The target is an HTH MerR-type domain-containing protein from an unclassified Candidatus Omnitrophota bacterium: MDDNLVSIEQLAKMLGVSTATINYYTNLGLFKVTDRRGNARLYQKDIAKKLHEQIRQLRKQGYSLRVIQERLDKGYSI

The starting design is a 71-residue minibinder: SKLAGMSDAETIALLKRVIEKLKNGEELSAEEKQKASIIVAAVDYILNEKILDLTNQVMELAKKRGVPLHQ

Predicted starting complex, target first:
């Protein structure tokens, strides 16, 4: 991985949302934490930015967050 | 457009007020609890990005403060 790791607070500022929204997306599996030390949540900012834009576009089309989660997470259908 | 019978602007104002009260340790009114609970129950279906973000903040603060919002 590269030096693209940011804290939850940095990511929230970059995306224009609260850390509560980042936590919610993380709990739904829409964002993935890269945790190297076990106590600080780190995210890959470029990946998170792309996912956030994808989520925004799907929501604008009328999809719920649950439907978005299912479409982005189809690899776990077993 | 039936999020607790309120417009988006009214919903934003309510959620901001609830957030402020939860941060300050103030009690929510019965109406505030009822309306916030309805909105929280619908969180997966909220399309307005600002309302979604504020709702997530309410959920997190209410859990931290031990304030049950509806379910």
């Amino acid at each position: 991985m590269d030096d693209n790791l940011v804290s939850i607070e940095q990511l929230a500022k970059m995306l224009g949302v609260s850390t509560a929204t980042i936590n919610y997306y993380t709990n739904l599996g829409l964002f993935k934490v890269t945790d190297r030390r076990g106590n600080a949540r780190l995210y890959q900012k470029d990946i998170a930015k792309k996912l956030h834009e994808q989520i925004r576009q799907l929501r604008k089309q009328g999809y719920s967050l649950r439907v978005i989660q299912e479409r982005l997470d189809k690899g776990y259908s077993i | 457009s039936k999020l607790a019978g309120m417009s988006d602007a009214e919903t934003i104002a309510l959620l901001k007020r609830v957030i402020e009260k939860l941060k300050n340790g103030e009690e929510l009114s019965a109406e505030e609890k009822q309306k916030a609970s309805i909105i929280v129950a619908a969180v997966d279906y909220i399309l307005n990005e600002k309302i979604l973000d504020l709702t997530n903040q309410v959920m997190e603060l209410a859990k931290k403060r031990g304030v049950p919002l509806h379910q």

The site spans two stretches of the target: V17, S18, A20, T21, N23, Y24 and Y25, then R56, R59, K60, S64 and L65, with R66 alongside. The binder meets it with a loop, including residues 43 to 48, and its third helix. Every structure and binding effect here is a model prediction, and experiments might show otherwise. Each trial changes the parent, meaning the best design so far.

## Trial 1: V43A

The binder's loop residue V43 rests against target Y24. Does V43A damage the interface?

Result: Yes, predicted binding suffers. Alanine only grazes Y24, probably because a lone methyl group cannot cover the ring as valine does.

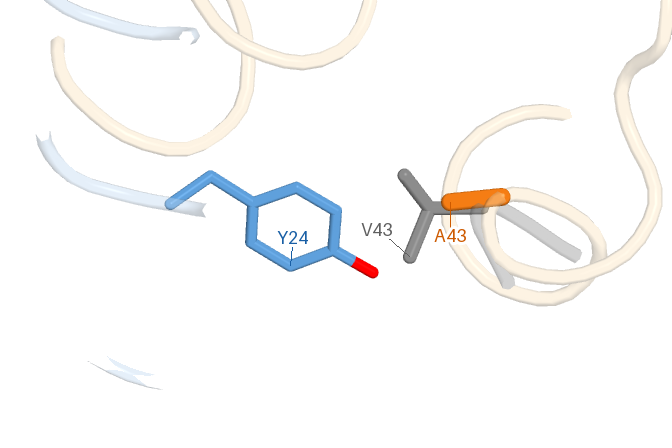
V43A beside target Y24, with the old side chain gray, the new one orange and target residues blue. Only one of the repeated predictions is pictured each time, with dashes for its possible hydrogen bonds; the discussion ignores those that don't recur across predictions.

## Trial 2: D44G, E49D, E60D

Loop residue D44 hydrogen-bonds to target Y24 and the L65 backbone, and forms a salt bridge with R66. In helix 3, E49 pairs with target R56, while E60 touches A20 and hydrogen-bonds to N23. How does a variant with D44G, E49D and E60D compare with the parent?

Result: It outperforms the parent in predicted binding and replaces it. G44 keeps only the backbone bond, and D60 only the A20 contact, but D49 bridges both target R56 and R59. That extra charge pairing may help, though the trial cannot separate the three changes.

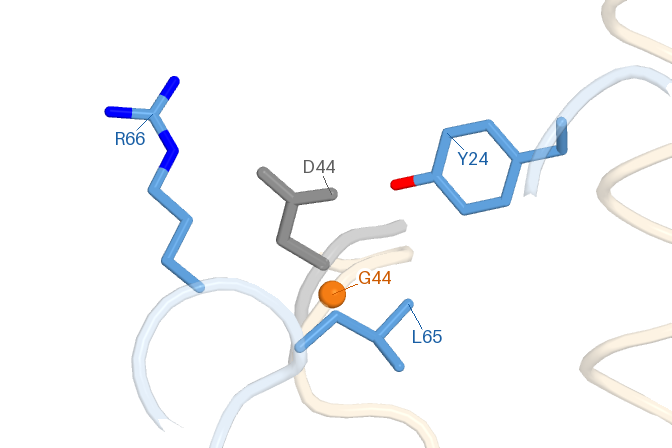
D44G with target Y24, L65 and R66.

## Trial 3: G44A, D49S, M59V

G44 bonds to the target's L65 backbone, D49 pairs with its arginines, and the binder's helix residue M59 lies against target Y24. Say we introduce G44A, D49S and M59V: gain, loss or no real change?

Result: A large predicted loss, with no reliable binding arrangement. Serine removes a charge, alanine restricts the loop and valine shortens a hydrophobic side chain. Any of these could contribute.

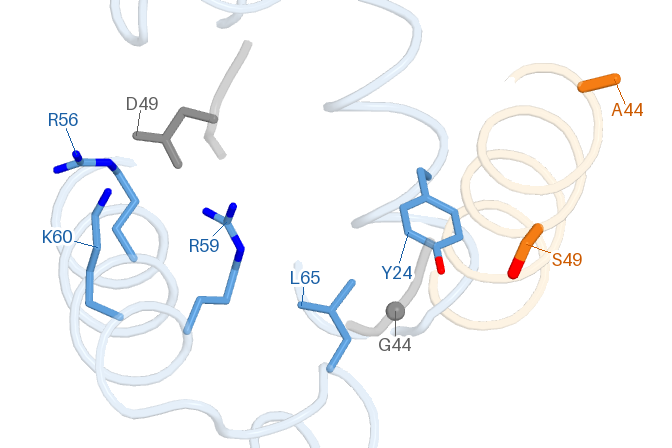
D49S and G44A laid onto the parent's pose, with target Y24, R56, R59, K60 and L65.

## Trial 4: I46E

The backbone of loop residue I46 hydrogen-bonds to target R59. Should we worry about I46E?

Result: Yes, binding is predicted to worsen sharply, and the model cannot place the binder with confidence. Glutamate could make the same backbone bond, so the contacts do not explain this. Perhaps the loop needs a hydrophobic side chain here to hold its shape.

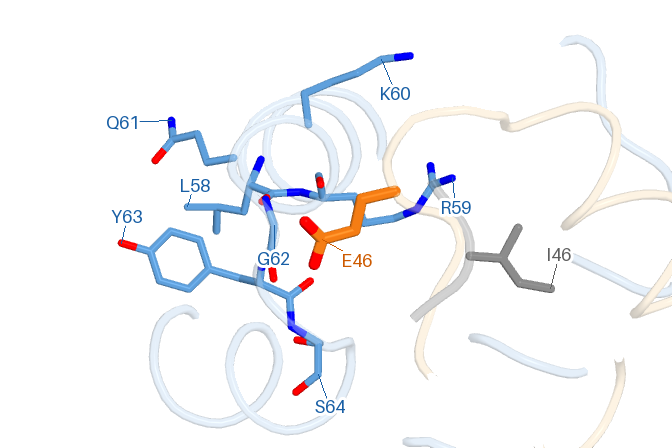
I46E laid onto the parent's pose, beside target residues L58 through S64.

## Trial 5: I46V, L47F, D53T

I46 and L47 both bond to target R59 through their backbones, and L47 also leans against it. In helix 3, D53 touches target V17 and hydrogen-bonds to S18 and T21. Would I46V, L47F and D53T together raise or lower binding?

Result: Lower it greatly, the model predicts, and the docking becomes uncertain. Phenylalanine may crowd the loop, or threonine may break D53's hydrogen bonds.

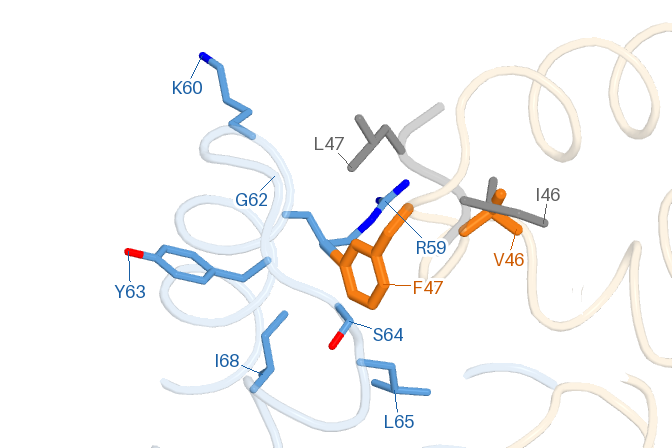
L47F and I46V near target R59, K60, S64 and L65.

## Trial 6: V43Y

V43 sits against target Y24. Does V43Y harm the interface?

Result: Yes, predicted binding suffers badly. Tyrosine still meets Y24, and D49 gains contact with target R56. However, G44 loses its bond to L65, Y45 leaves S64, and L47 stops leaning on R59. The large ring probably displaces the loop.

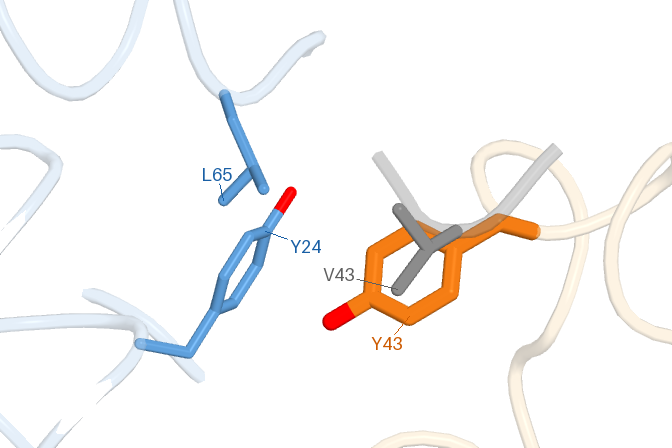
V43Y with target Y24 and L65.

## Trial 7: Q57L

In helix 3, Q57 lies against target S18 and A20. How does Q57L compare with the parent?

Result: It falls far short in predicted binding. Leucine merely brushes A20, while binder L52 loses target R59 and binder M59 loses Y24. A branched, nonpolar side chain may fit poorly beside S18 and shift the helix.

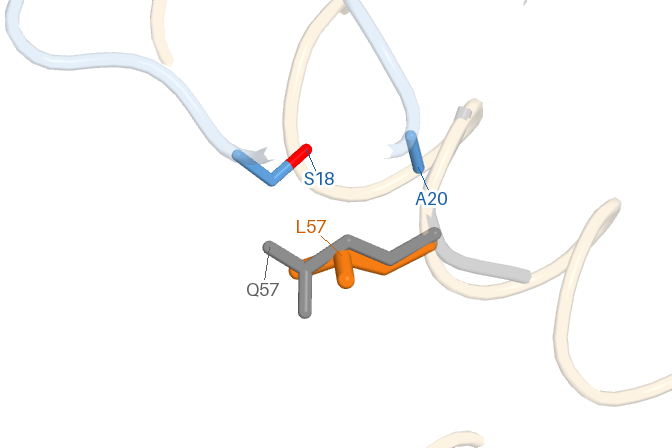
Q57L with target S18 and A20.

## Trial 8: L47I

L47 rests against target R59 and bonds to it through the backbone. Say we make L47I: gain, loss or no real change?

Result: A predicted gain, and this becomes the parent. I47 keeps the backbone bond but now lies against target K60, while D49 settles against R56. Branching nearer the backbone may fit the hydrocarbon part of the lysine better.

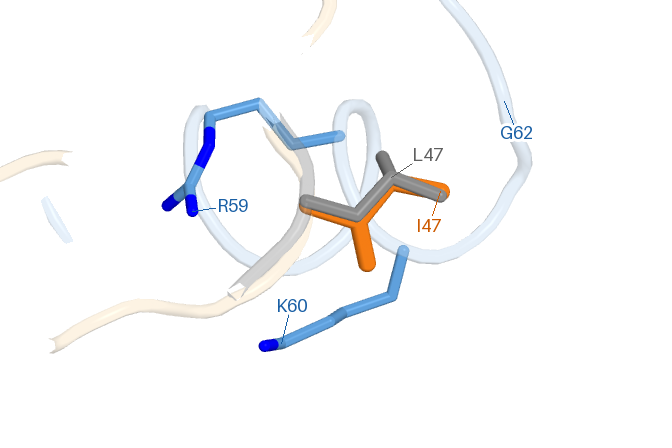
L47I with target R59, K60 and G62.

## Trial 9: V43A

With I47 in place, V43 still contacts target Y24. Is V43A a concern in this parent?

Result: Yes, binding is predicted to worsen. Alanine again hardly reaches Y24. Taken with the tyrosine variant, this suggests that the position suits a medium-sized side chain.

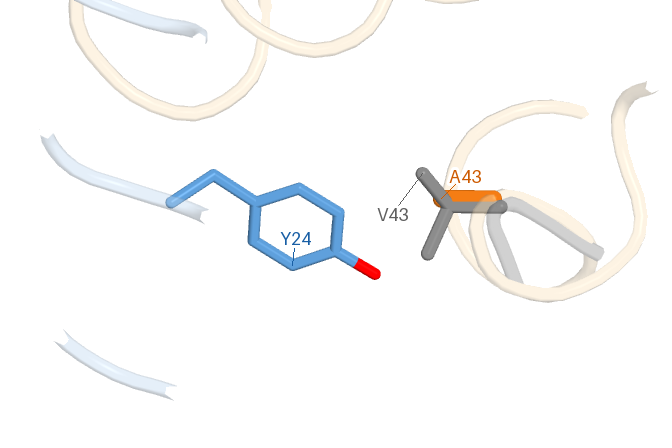
V43A beside target Y24.

## Trial 10: D53E

D53 touches target V17 and hydrogen-bonds to the S18 backbone and the S18 and T21 side chains. Would D53E raise or lower binding?

Result: Lower it steeply, by prediction, leaving no trustworthy pose. The charge is unchanged, so the extra carbon probably carries the carboxylate past its partners.

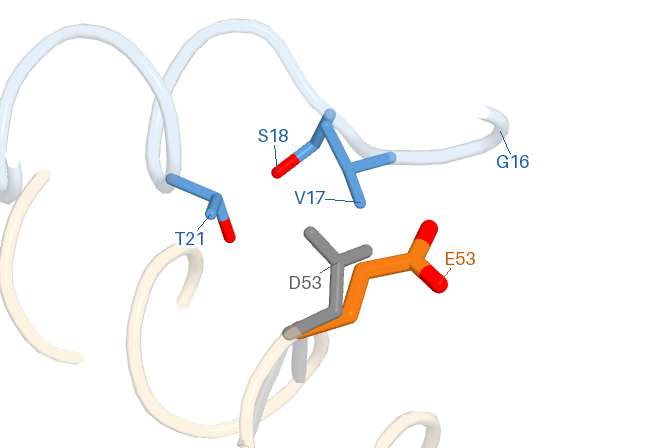
D53E laid onto the parent's pose, with target G16, V17, S18 and T21.

## Trial 11: D53N

D53 holds its carboxylate against target S18 and T21. Does the similarly sized amide of D53N damage the interface?

Result: Yes, predicted binding drops sharply, and the binder's placement is unreliable. Asparagine loses the charge and swaps an accepting oxygen for a donating NH₂. This pocket seems to need both aspartate's length and its chemistry.

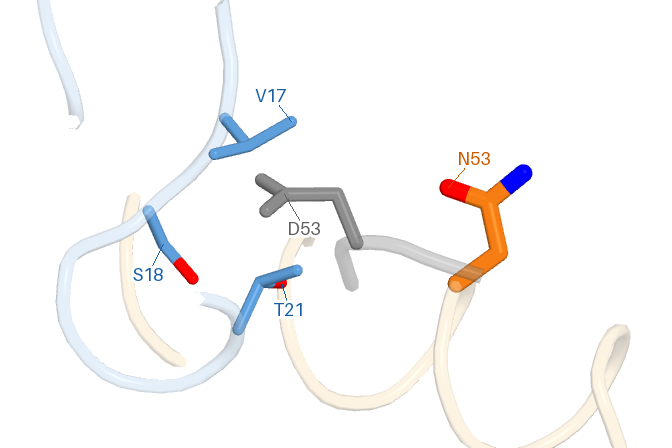
D53N with target V17, S18 and T21.

## Trial 12: I46V

I46 contacts target R59 through its backbone. How does I46V alone compare with the parent?

Result: It matches the parent closely in predicted binding and is not kept. Valine preserves the bond and, unlike glutamate, the branched hydrophobic character. The loss in trial 5 therefore more likely involves L47F or D53T.

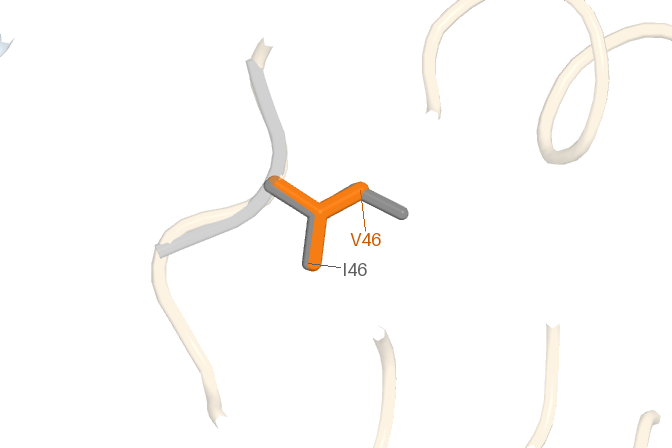
I46V, with no target residue close enough to be drawn.

## Trial 13: N56W

The binder's helix residue N56 touches target A20, T21 and Y24, and hydrogen-bonds to T21. Say we make N56W: gain, loss or no real change?

Result: No real predicted change, so the parent stays. Tryptophan extends to target Y25 and L65, but the T21 hydrogen bond disappears and binder V43 loses Y24. These effects may cancel.

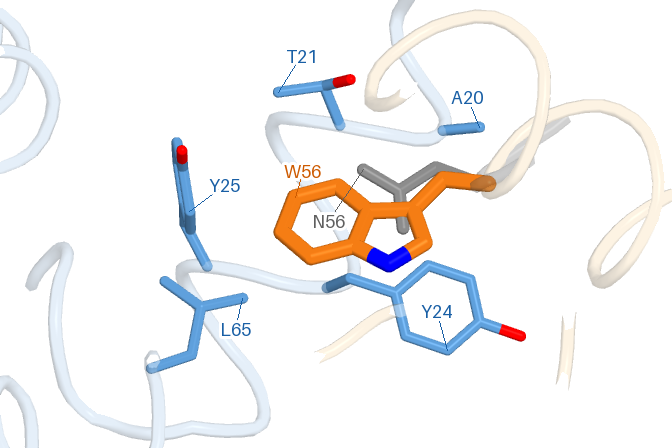
N56W with target A20, T21, Y24, Y25 and L65.

## Trial 14: D49E

In this parent, D49 forms salt bridges with target R56, R59 and K60. Should we worry about restoring glutamate with D49E?

Result: Yes, binding is predicted to worsen greatly. E49 pairs only with R56, while binder I47 loses K60 and binder M59 loses Y24. The shorter aspartate apparently centers its charge better in this basic cluster, which suggests that E49D contributes to the gain in trial 2.

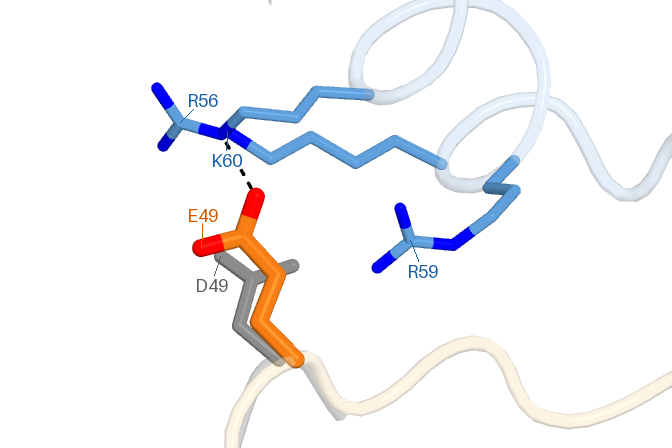
D49E with target R56, R59 and K60.

## Trial 15: D53L

D53 sits against target V17 and bonds with S18 and T21. Would D53L raise or lower binding?

Result: Lower it heavily, the model predicts, with no dependable docking. Leucine's side chain cannot hydrogen-bond, so it would likely leave the target's polar groups without partners.

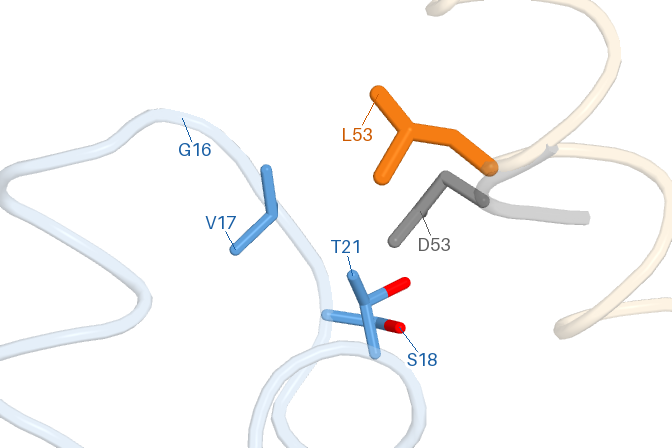
D53L with target G16, V17, S18 and T21.

## Trial 16: N48S

Loop residue N48 only skims target R59. Does N48S hurt the interface?

Result: No, predicted binding holds, and the parent stays. Serine is just as peripheral, so swapping these small polar residues probably matters little.

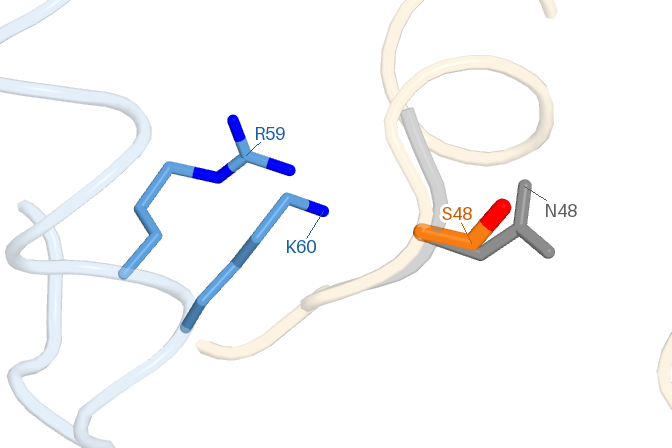
N48S near target R59 and K60.

## Trial 17: N56A

Binder N56 contacts target A20, T21 and Y24, with a hydrogen bond to T21. How does N56A compare with the parent?

Result: It outperforms the parent in predicted binding and is carried forward. Alanine gives up the bond and Y24 but still touches A20 and T21, and binder L52 now reaches target Y25. A small, helix-favoring residue may let the helix seat better. As with tryptophan, the hydrogen bond appears dispensable.

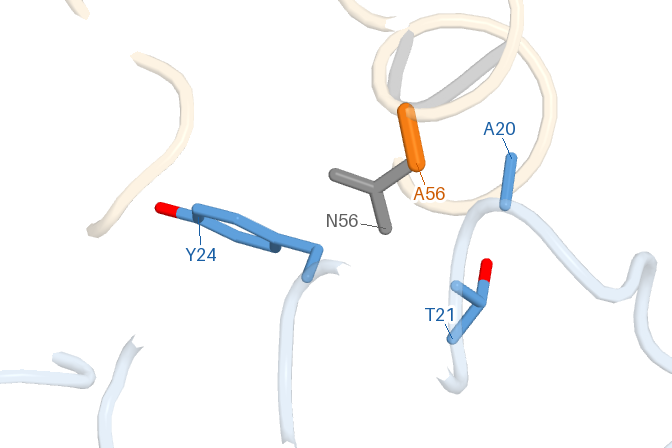
N56A with target A20, T21 and Y24.

## Trial 18: Y45W

Loop residue Y45 lies against target S64. Say we make Y45W: gain, loss or no real change?

Result: No real predicted change, and tyrosine stays. Tryptophan makes the same contact, so the larger ring seems to add nothing.

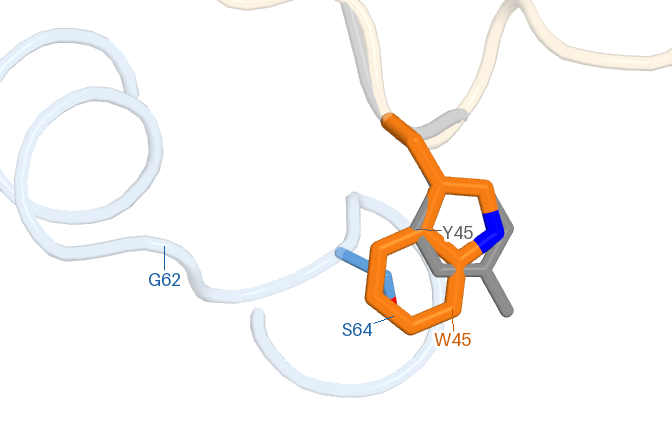
Y45W with target G62 and S64.

## What this target wants

The best design comes from trial 17 and carries D44G, L47I, E49D, N56A and E60D: SKLAGMSDAETIALLKRVIEKLKNGEELSAEEKQKASIIVAAVGYIINDKILDLTAQVMDLAKKRGVPLHQ

It is predicted to bind far better than the start, with a confidently modelled interface.

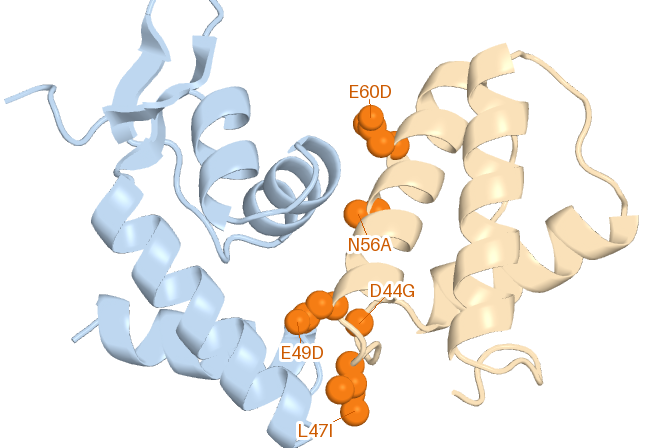
The final complex, with the target pale blue, the binder pale orange and side chains that differ from the start as orange spheres.

The predictions favor two aspartates on helix 3. Binder D53 hydrogen-bonds to target S18 and T21, and binder D49 pairs with target R56, R59 and K60. Glutamate substitutes poorly at both, as do asparagine and leucine at 53. Nearby, the model prefers binder A56 against target A20 and T21, and glutamine over leucine at 57. Binder L52 and M59 cover target Y25 and Y24, though neither is tested alone.

In the loop, backbone bonds run from binder G44 to target L65, and from I46 and I47 to target R59. The predictions favor valine at 43, isoleucine or valine at 46, and isoleucine at 47. Positions 45 and 48 tolerate the conservative swaps tried. They argue against alanine or tyrosine at 43, glutamate at 46, and adding bulk simply to touch more of the target.